The target is a U-box domain-containing protein from Seminavis robusta.

Target sequence: MRDLTPDFICPITKELPWVAVIAQDGRTYEKEAIEQYFKTQQEEGLPIKSYITNEPMGTELVDVPRNKSLIESLIDRKVIQGPELVAWNKKVEQVKEKDKLLQRANGGDGQAMYSAGINGFEKNLQLAYAWYKKSHEAGNVKGTACLGQCLVRGLGVTNKVAPGMHCLTHAANNGSDYAAYTLGKAFAKGYFGLPVNKKEAMFWLAKSVGVCTHSHMSGSFKVVAQKELDELVNSQEDSDASSTDFREAQDAPSTDGRERQV

Starting minibinder sequence: MSITREEIRKKLEKAKGDPKKQREVFVQLAARLAKELGVKLPEQYFEDLGQEVKELVLFSGALTDEEIIEELVDFAEGTRELFKKLAR

Predicted starting complex, target first:
């Protein structure tokens, strides 16, 4: 027996399409979803088949330029109800929120610039980096932390460890728990070409779990940071109890004037 | 009875290199841990946790796939520890 699924639902996404197209099987799809399907199949050398009939089909698509007006009309006439309407209304709100965010970011709002970087990160690393840089220039601590992450990791920008460490240190000293955690982890594990330094790691990890004015970290992640700090403390105490004076290892050539600097 | 660190690792390794699947697997693990420990949390909590995982994986672009897995395993263990505290 043939499925009674409404003709308006995209077979790939299982939702009402935001940008609708009709494929050669006569069905309506979300444009980005079916275009991604075509791209994937072509890159893997696989046949393109209808999601409905499993029969071969071509890649020509016909736009449905009035799809949104059609869906809204069907909603007004109560043809579309239940879960599909709930999902549609959620998507409408998401698009409105995204548009408002971009307007604020283009208008100089540093928090919005940071959020735009996060939202776009998967699609364009260079654009995300540019948003974080603007956010940092606007004085946003979260943007400074993310800029630092991009620089020390080479994300969307040429890797520049020293400038990145300066950004992370600045953000951590101005209340970013995530920046402090990143520094603590880096000293604990020797990331970014840093030598392992348990005392620096303990300092920055302790700062990450303390009271922060610009908290990024969830409660679950704070537990991670606290556990890592406790393990370092216990390791140092065990080492002191079973070996010579730990202060002798601390005489390595780090300077006293950089206690809060990386 | 309780899911072990190694079992958590194996589940996350099946999603190696796939950030969307890694987020989905992590949320499933968190929900399982909450159930095992008798902790009841709103659905929004798990959605928020999934977004944090997405950010962690996306910011780990310089890390190897193996290093990303280890970060996610540590995060799952931190989640277990938090849920143990909430259960008391």
């Amino acid at each position: 027996m043939r499925d009674l699924t409404p003709d308006f639902i995209c077979p790939i996404t299982k939702e009402l399409p935001w940008v609708a197209v009709i494929a050669q099987d006569g069905r309506t799809y979300e444009k980005e979803a079916i275009e991604q399907y075509f791209k994937t199949q072509q890159e893997e050398g696989l046949p393109i088949k209808s999601y409905i009939t499993n029969e071969p089909m071509g890649t020509e698509l016909v736009d449905v330029p009035r799809n949104k007006s059609l869906i809204e009309s069907l909603i007004d006439r109560k043809v579309i109800q239940g879960p599909e309407l709930v999902a549609w209304n959620k998507k409408v709100e998401q698009v409105k929120e995204k548009d408002k965010l971009l307007q604020r970011a283009n208008g100089g709002d540093g928090q919005a610039m940071y959020s735009a970087g996060i939202n776009g990160f998967e699609k364009n690393l260079q654009l995300a980096y540019a948003w974080y840089k603007k956010s940092h220039e606007a004085g946003n601590v979260k943007g400074t932390a993310c800029l630092g992450q991009c620089l020390v990791r080479g994300l969307g920008v040429t890797n520049k460890v020293a400038p990145g460490m300066h950004c992370l240190t600045h953000a951590a000293n101005n209340g970013s728990d995530y920046a402090a955690y990143t520094l603590g982890k880096a000293f604990a594990k020797g990331y970014f070409g840093l030598p392992v330094n348990k005392k620096e790691a303990m300092f920055w990890l302790a700062k990450s779990v303390g009271v922060c004015t610009h908290s990024h970290m969830s409660g679950s992640f704070k537990v991670v940071a606290q556990k890592e700090l406790d393990e370092l403390v216990n390791s140092q105490e065990d080492s002191d109890a079973s070996s010579t004076d730990f202060r002798e290892a601390q005489d390595a050539p780090s300077t006293d004037g950089r206690e809060r600097q990386v | 009875m309780s899911i072990t660190r190694e079992e958590i690792r194996k589940k996350l390794e099946k999603a190696k290199g796939d950030p969307k699947k890694q987020r989905e697997v992590f949320v499933q693990l968190a929900a399982r841990l909450a159930k095992e420990l008798g902790v009841k949390l709103p659905e929004q909590y798990f959605e928020d946790l999934g977004q944090e995982v997405k950010e962690l994986v996306l910011f780990s672009g310089a890390l190897t796939d193996e290093e990303i897995i280890e970060e996610l395993v540590d995060f799952a263990e931190g989640t277990r520890e938090l849920f143990k505290k909430l259960a008391r």

All structures and changes in binding described here are computed predictions, not measurements.

## Candidate 1

The starting binder receives G61A/L82E. Its G61 lies in a loop with no consistent target contact, while L82, in helix 4, rests against target G219 and S220.

The candidate scores above the start and becomes the working design. A61 grazes target Q149, Y191 and F192, and E82 still meets target S220. The backbone of binder F59 now hydrogen-bonds to target Q149 and T182 instead of R153, and binder T79 loses its bond to target S220. The gain may reflect this resettling, but cannot be assigned to either substitution.

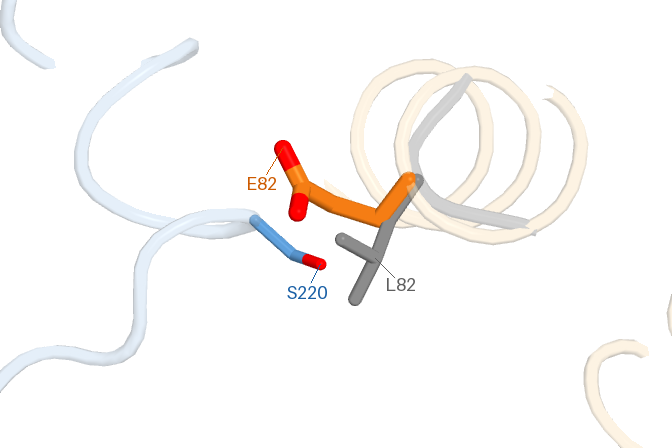
L82E beside target S220, with the old side chain in gray, the new in orange and the target in blue. Each close-up shows one of several predicted models, with close polar atoms joined by dashes; a bond that most other predictions lack is treated as absent in the text.

## Candidate 2

L56K/F59L/E71K/E82Y alters two helices. In helix 3, L56 contacts target F221, and F59 lies against target A145, C146, Q149 and Y178. In helix 4, E71 hydrogen-bonds to target Y181 but sits near the like-charged E228, and E82 touches target S220.

By the model, this candidate is more likely to bind, and all four substitutions are carried forward. The binder shifts on the target. K56 lies along target Y178, M217 and F221 and hydrogen-bonds to the H216 backbone, a role suited to lysine's long hydrocarbon stem and polar tip. L59 meets target F121, K71 just reaches target E228, and Y82 covers target G219 and S220.

Among other changes, binder K54 gains a salt bridge to target E122 and binder T79 regains its bond to S220, while hydrogen bonds to target Y114 and R153 disappear. The added contacts at 56 and relief of repulsion at 71 are plausible contributors, though neither is isolated.

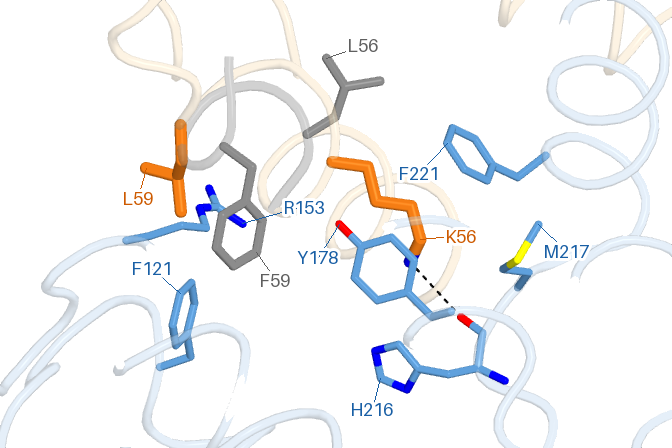
F59L and L56K with target F121, R153, Y178, H216, M217 and F221.

## Candidate 3

In E47V/L59F/F75Y/Y82F, only E47 starts without a regular target partner. L59 touches target F121, F75 sits on target S220 and F221, and Y82 covers target G219 and S220.

The candidate scores far below the working design and is dropped. The model cannot place it reliably, so its contacts are unknown. Phenylalanine was accommodated at 59 earlier but may not suit the shifted arrangement, or the added hydroxyl at 75 may be hard to bury.

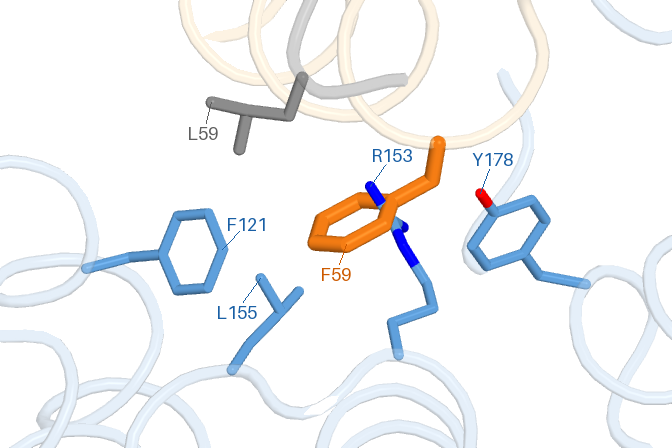
L59F overlaid on the working design, near target F121, R153, L155 and Y178.

## Candidate 4

The substitutions are Q51M/E52T/E81Q/Y82H. In helix 3, Q51 brushes target I118 and F121, and E52 hydrogen-bonds to the side chain and backbone of target S218. In helix 4, E81 contacts target V223 and forms a salt bridge with K227, while Y82 lies on target G219 and S220.

Binding is predicted to be much less likely, and the working design stands. No dependable complex emerges. Threonine may be too short to reach S218, and glutamine lacks the charge that pairs with K227, but these effects cannot be separated here.

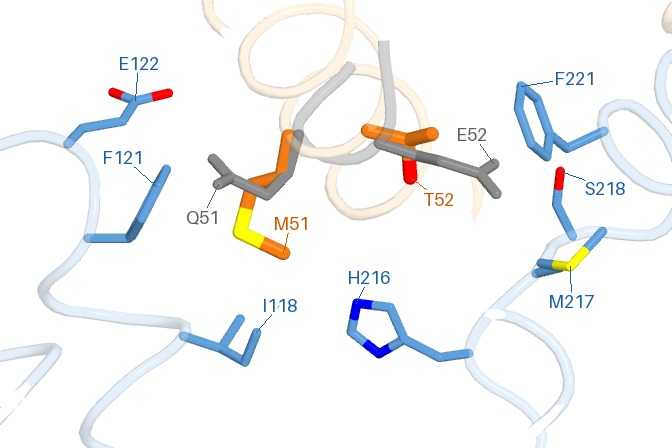
E52T and Q51M overlaid on the working design, near target I118, F121, S218 and F221.

## Candidate 5

K56Q replaces only the lysine that runs along target Y178, M217 and F221 and bonds to the H216 backbone.

It scores far below the working design, so K56 stays. Although the variant's placement is uncertain, the loss belongs to this position. Glutamine can also donate hydrogen bonds, which suggests that lysine's reach or positive charge is what matters.

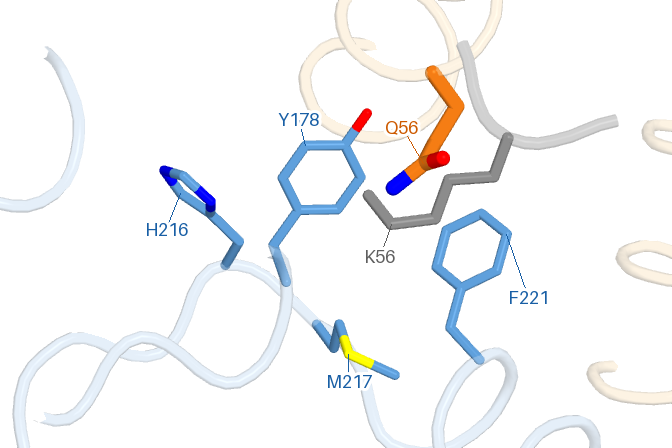
K56Q with target Y178, H216, M217 and F221.

## Candidate 6

K54G/A62K/T79V/Y82L changes three contact residues and A62, a loop residue with no lasting target contact. K54 pairs with target E122, T79 hydrogen-bonds to target S220, and Y82 rests on target G219 and S220.

The model finds this candidate much less likely to bind, and it is set aside with no clear binding arrangement. Glycine cannot form the salt bridge and may loosen helix 3, while valine resembles threonine in shape but lacks its hydroxyl. Either could contribute, as could the other two substitutions.

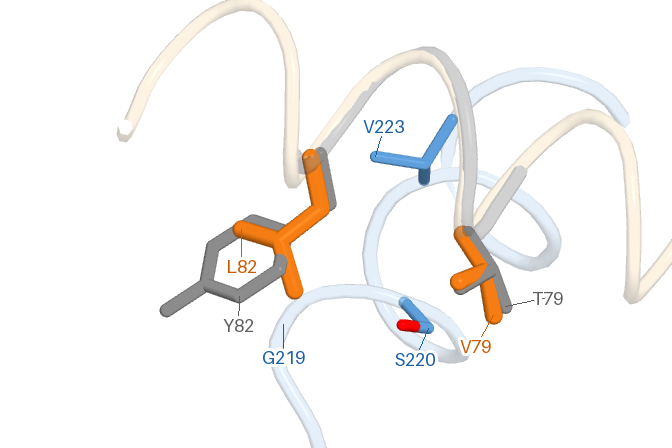
Y82L and T79V overlaid on the working design, near target G219, S220 and V223.

## Candidate 7

E47D shortens an acidic side chain in helix 3 that has no persistent contact with the target.

The candidate scores about level with the working design, which keeps E47. D47 finds no target partner either, and preserving the charge at a position outside the contact surface probably changes little.

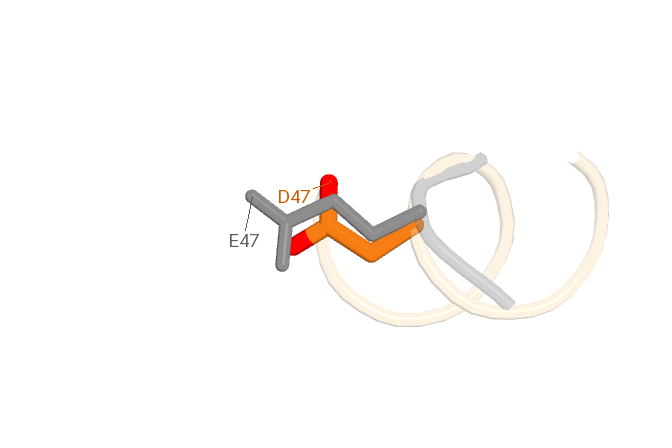
E47D, with no target residue near enough to show.

## Candidate 8

R23H/F75L/G78V/E81L spans helices 2 and 4. R23 forms a salt bridge with target E122, and F75 contacts target S220 and F221. G78 skims target S220, V223 and V224, while E81 engages target V223 and K227.

The result falls far below the working design and is not kept. With no trustworthy structure, the cause is open: two salt bridges are at risk, the ring at 75 is gone, and valine may crowd the target at 78.

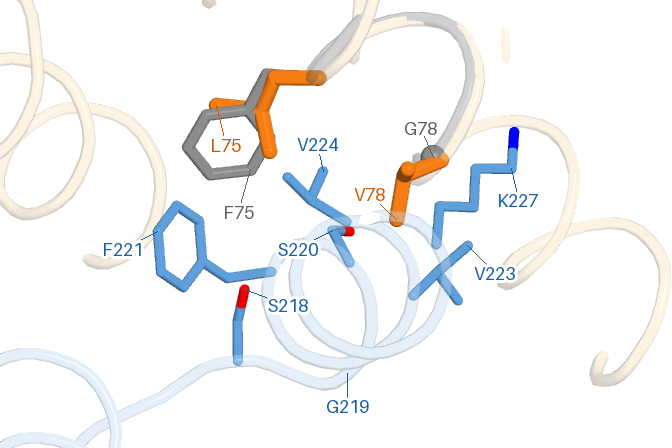
F75L and G78V overlaid on the working design, near target S220, F221, V223 and V224.

## Candidate 9

E43L/Y82K replaces a helix 3 glutamate paired with target K90 and the tyrosine lying over target G219 and S220.

This pair is much less likely to bind, by the model, and is discarded. Its contacts cannot be resolved. Leucine cannot make the salt bridge, and flexible lysine may cover the small target residues less well than a flat ring, so either change could be responsible.

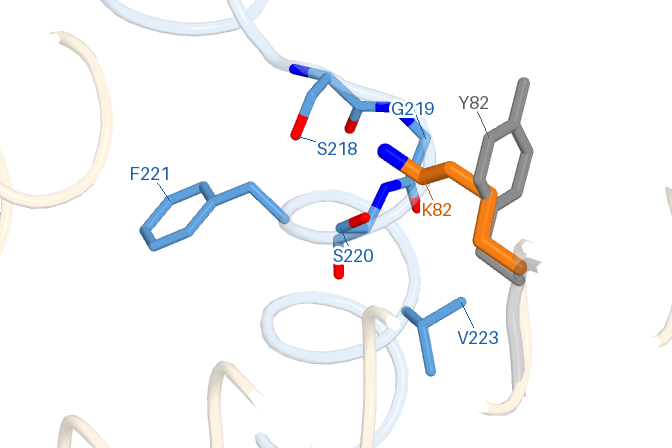
Y82K overlaid on the working design, near target G219, S220 and V223.

## Candidate 10

Next comes E43R/E47D/D74F/E81Y. E43 pairs with target K90, E47 has no regular partner, D74 in helix 4 lightly touches target V224, and E81 meets target V223 and K227.

The candidate scores far below the working design, which is retained. No reliable placement is found. E47D made little difference alone, so the other three are likelier causes. Arginine at 43 could repel K90, and tyrosine at 81 gives up the charge pairing with K227.

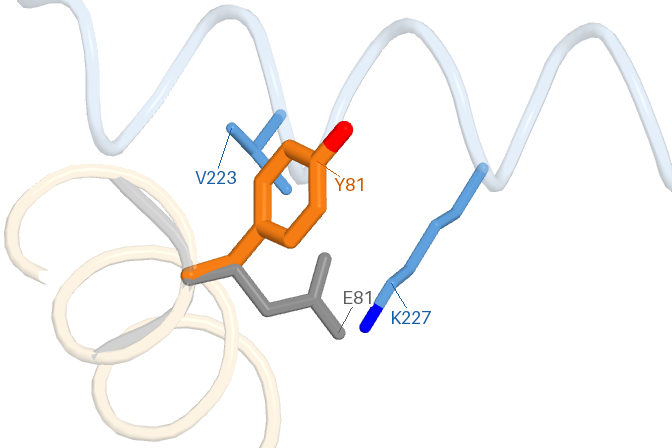
E81Y overlaid on the working design, near target V223 and K227.

## Candidate 11

E52I puts a branched hydrocarbon in place of the glutamate that hydrogen-bonds to the backbone and side chain of target S218.

Predicted binding becomes much less likely, and E52 is kept. The model settles on no convincing complex. Isoleucine's side chain cannot accept hydrogen bonds, so the result suggests that this target loop needs a polar partner.

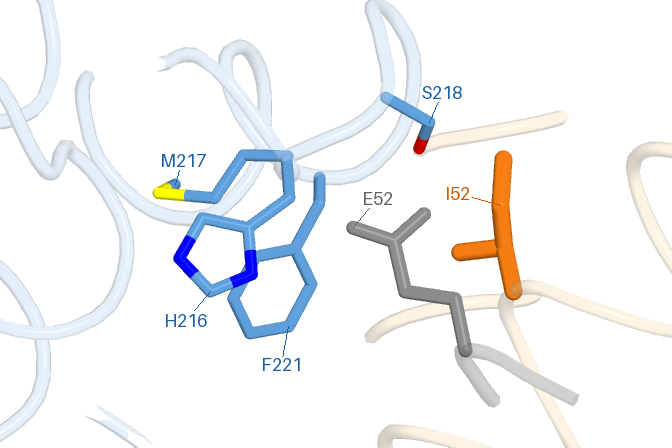
E52I with target H216, M217, S218 and F221.

## Candidate 12

K35N/E47N/G78D/Y82E includes two positions without stable target contacts, K35 in helix 2 and E47. G78 lies just against target S220, V223 and V224, and Y82 covers target G219 and S220.

It scores far below the working design and is not adopted; its position on the target is undetermined. Glutamate at 82 was accommodated in candidate 1, although in a different setting. Aspartate at 78 may add an unfavorable charge and bulk beside the target's valines.

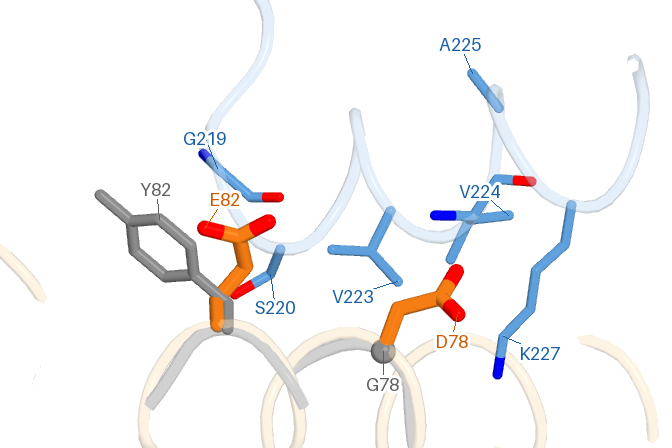
Y82E and G78D overlaid on the working design, near target G219, S220, V223 and V224.

## Candidate 13

G78W exchanges the smallest residue for the largest where binder helix 4 passes target S220, V223 and V224.

By the model, the variant is much less likely to bind, and glycine remains. No credible complex is available to inspect, but tryptophan probably does not fit where the two proteins approach so closely. Crowding could also apply to the valine and aspartate tried here in combinations.

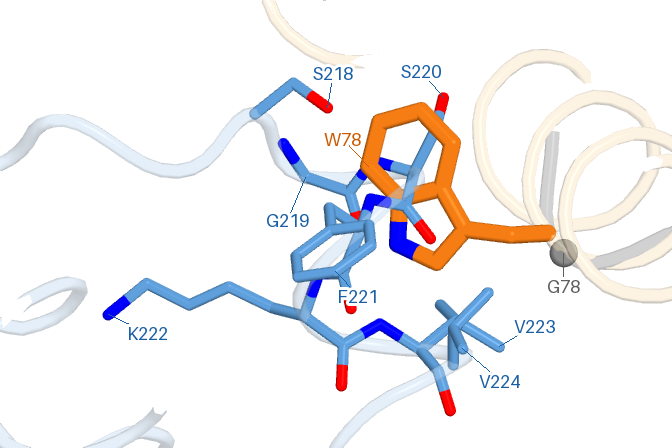
G78W overlaid on the working design, near target S220, V223 and V224.

## Candidate 14

Q51H changes the helix 3 glutamine that makes only glancing contact with target I118 and F121.

The candidate scores above the working design and takes its place. H51 sits against target I118, F121 and E122 and hydrogen-bonds to E122. Its ring likely suits this mixed patch by offering a flat face to the nonpolar residues and a nitrogen-bound hydrogen to the acid.

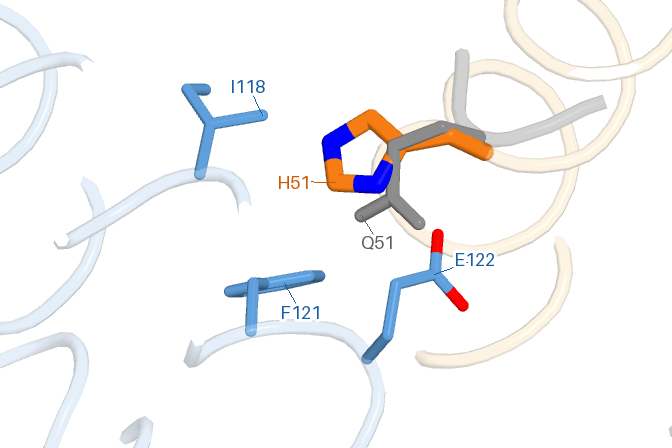
Q51H with target I118, F121 and E122.

## Candidate 15

A30V/H51K/K54R/Y82F spans three helices. A30, in helix 2, has no sustained target contact. H51 engages target I118, F121 and E122, K54 pairs with that same glutamate, and Y82 lies on target G219 and S220.

The model rates binding as much less likely, and the working design is unchanged. No contacts can be assigned to explain so large a loss from mostly conservative changes. Removing the ring at 51 may contribute, though glutamine was accommodated there.

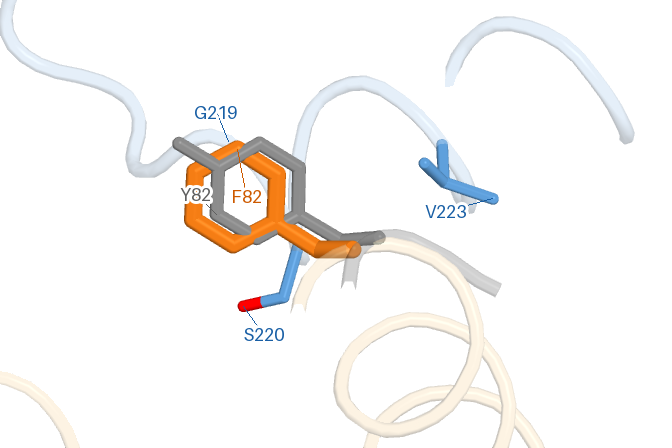
Y82F with target G219, S220 and V223.

## The resulting design

The best design is candidate 14, which carries Q51H/L56K/F59L/G61A/E71K/L82Y relative to the start. It scores far above the starting binder, and its interface is predicted with confidence.

Final sequence: MSITREEIRKKLEKAKGDPKKQREVFVQLAARLAKELGVKLPEQYFEDLGHEVKEKVLLSAALTDEEIIEKLVDFAEGTREYFKKLAR

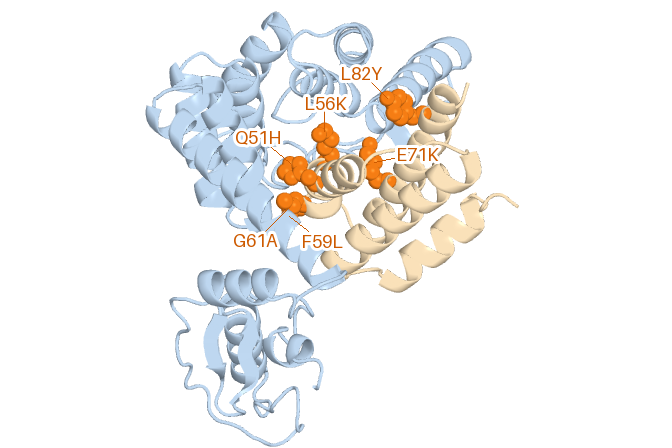
The final complex, with the target pale blue, the binder pale orange and side chains that differ from the start as orange spheres.

## What the predictions favor

Binder helices 3 and 4 carry most of the interface, and single substitutions give the firmest guidance. The predictions favor histidine at 51 against target I118, F121 and E122, glutamate at 52 to hydrogen-bond with target S218, and lysine at 56 to cross target Y178 and F221 and reach the H216 backbone. At 78 they favor glycine, apparently for lack of room.

Other preferences rest on modelled contacts and combined substitutions. Aromatic F75 and Y82 cover the target surface around G219, S220 and F221, T79 offers a hydroxyl to target S220, L59 meets target F121, and E81 lies against target V223. Every replacement of Y82 accompanies a large loss, but none is tested alone. Charges are complementary: binder R23 and K54 face target E122, binder E43 faces target K90, and binder K71 pairs with target E228 while bonding to Y181.

The predictions argue most clearly against a hydrophobic residue at 52, a shorter neutral one at 56 and bulk at 78. More tentatively, they disfavor removing salt bridges or bringing like charges together.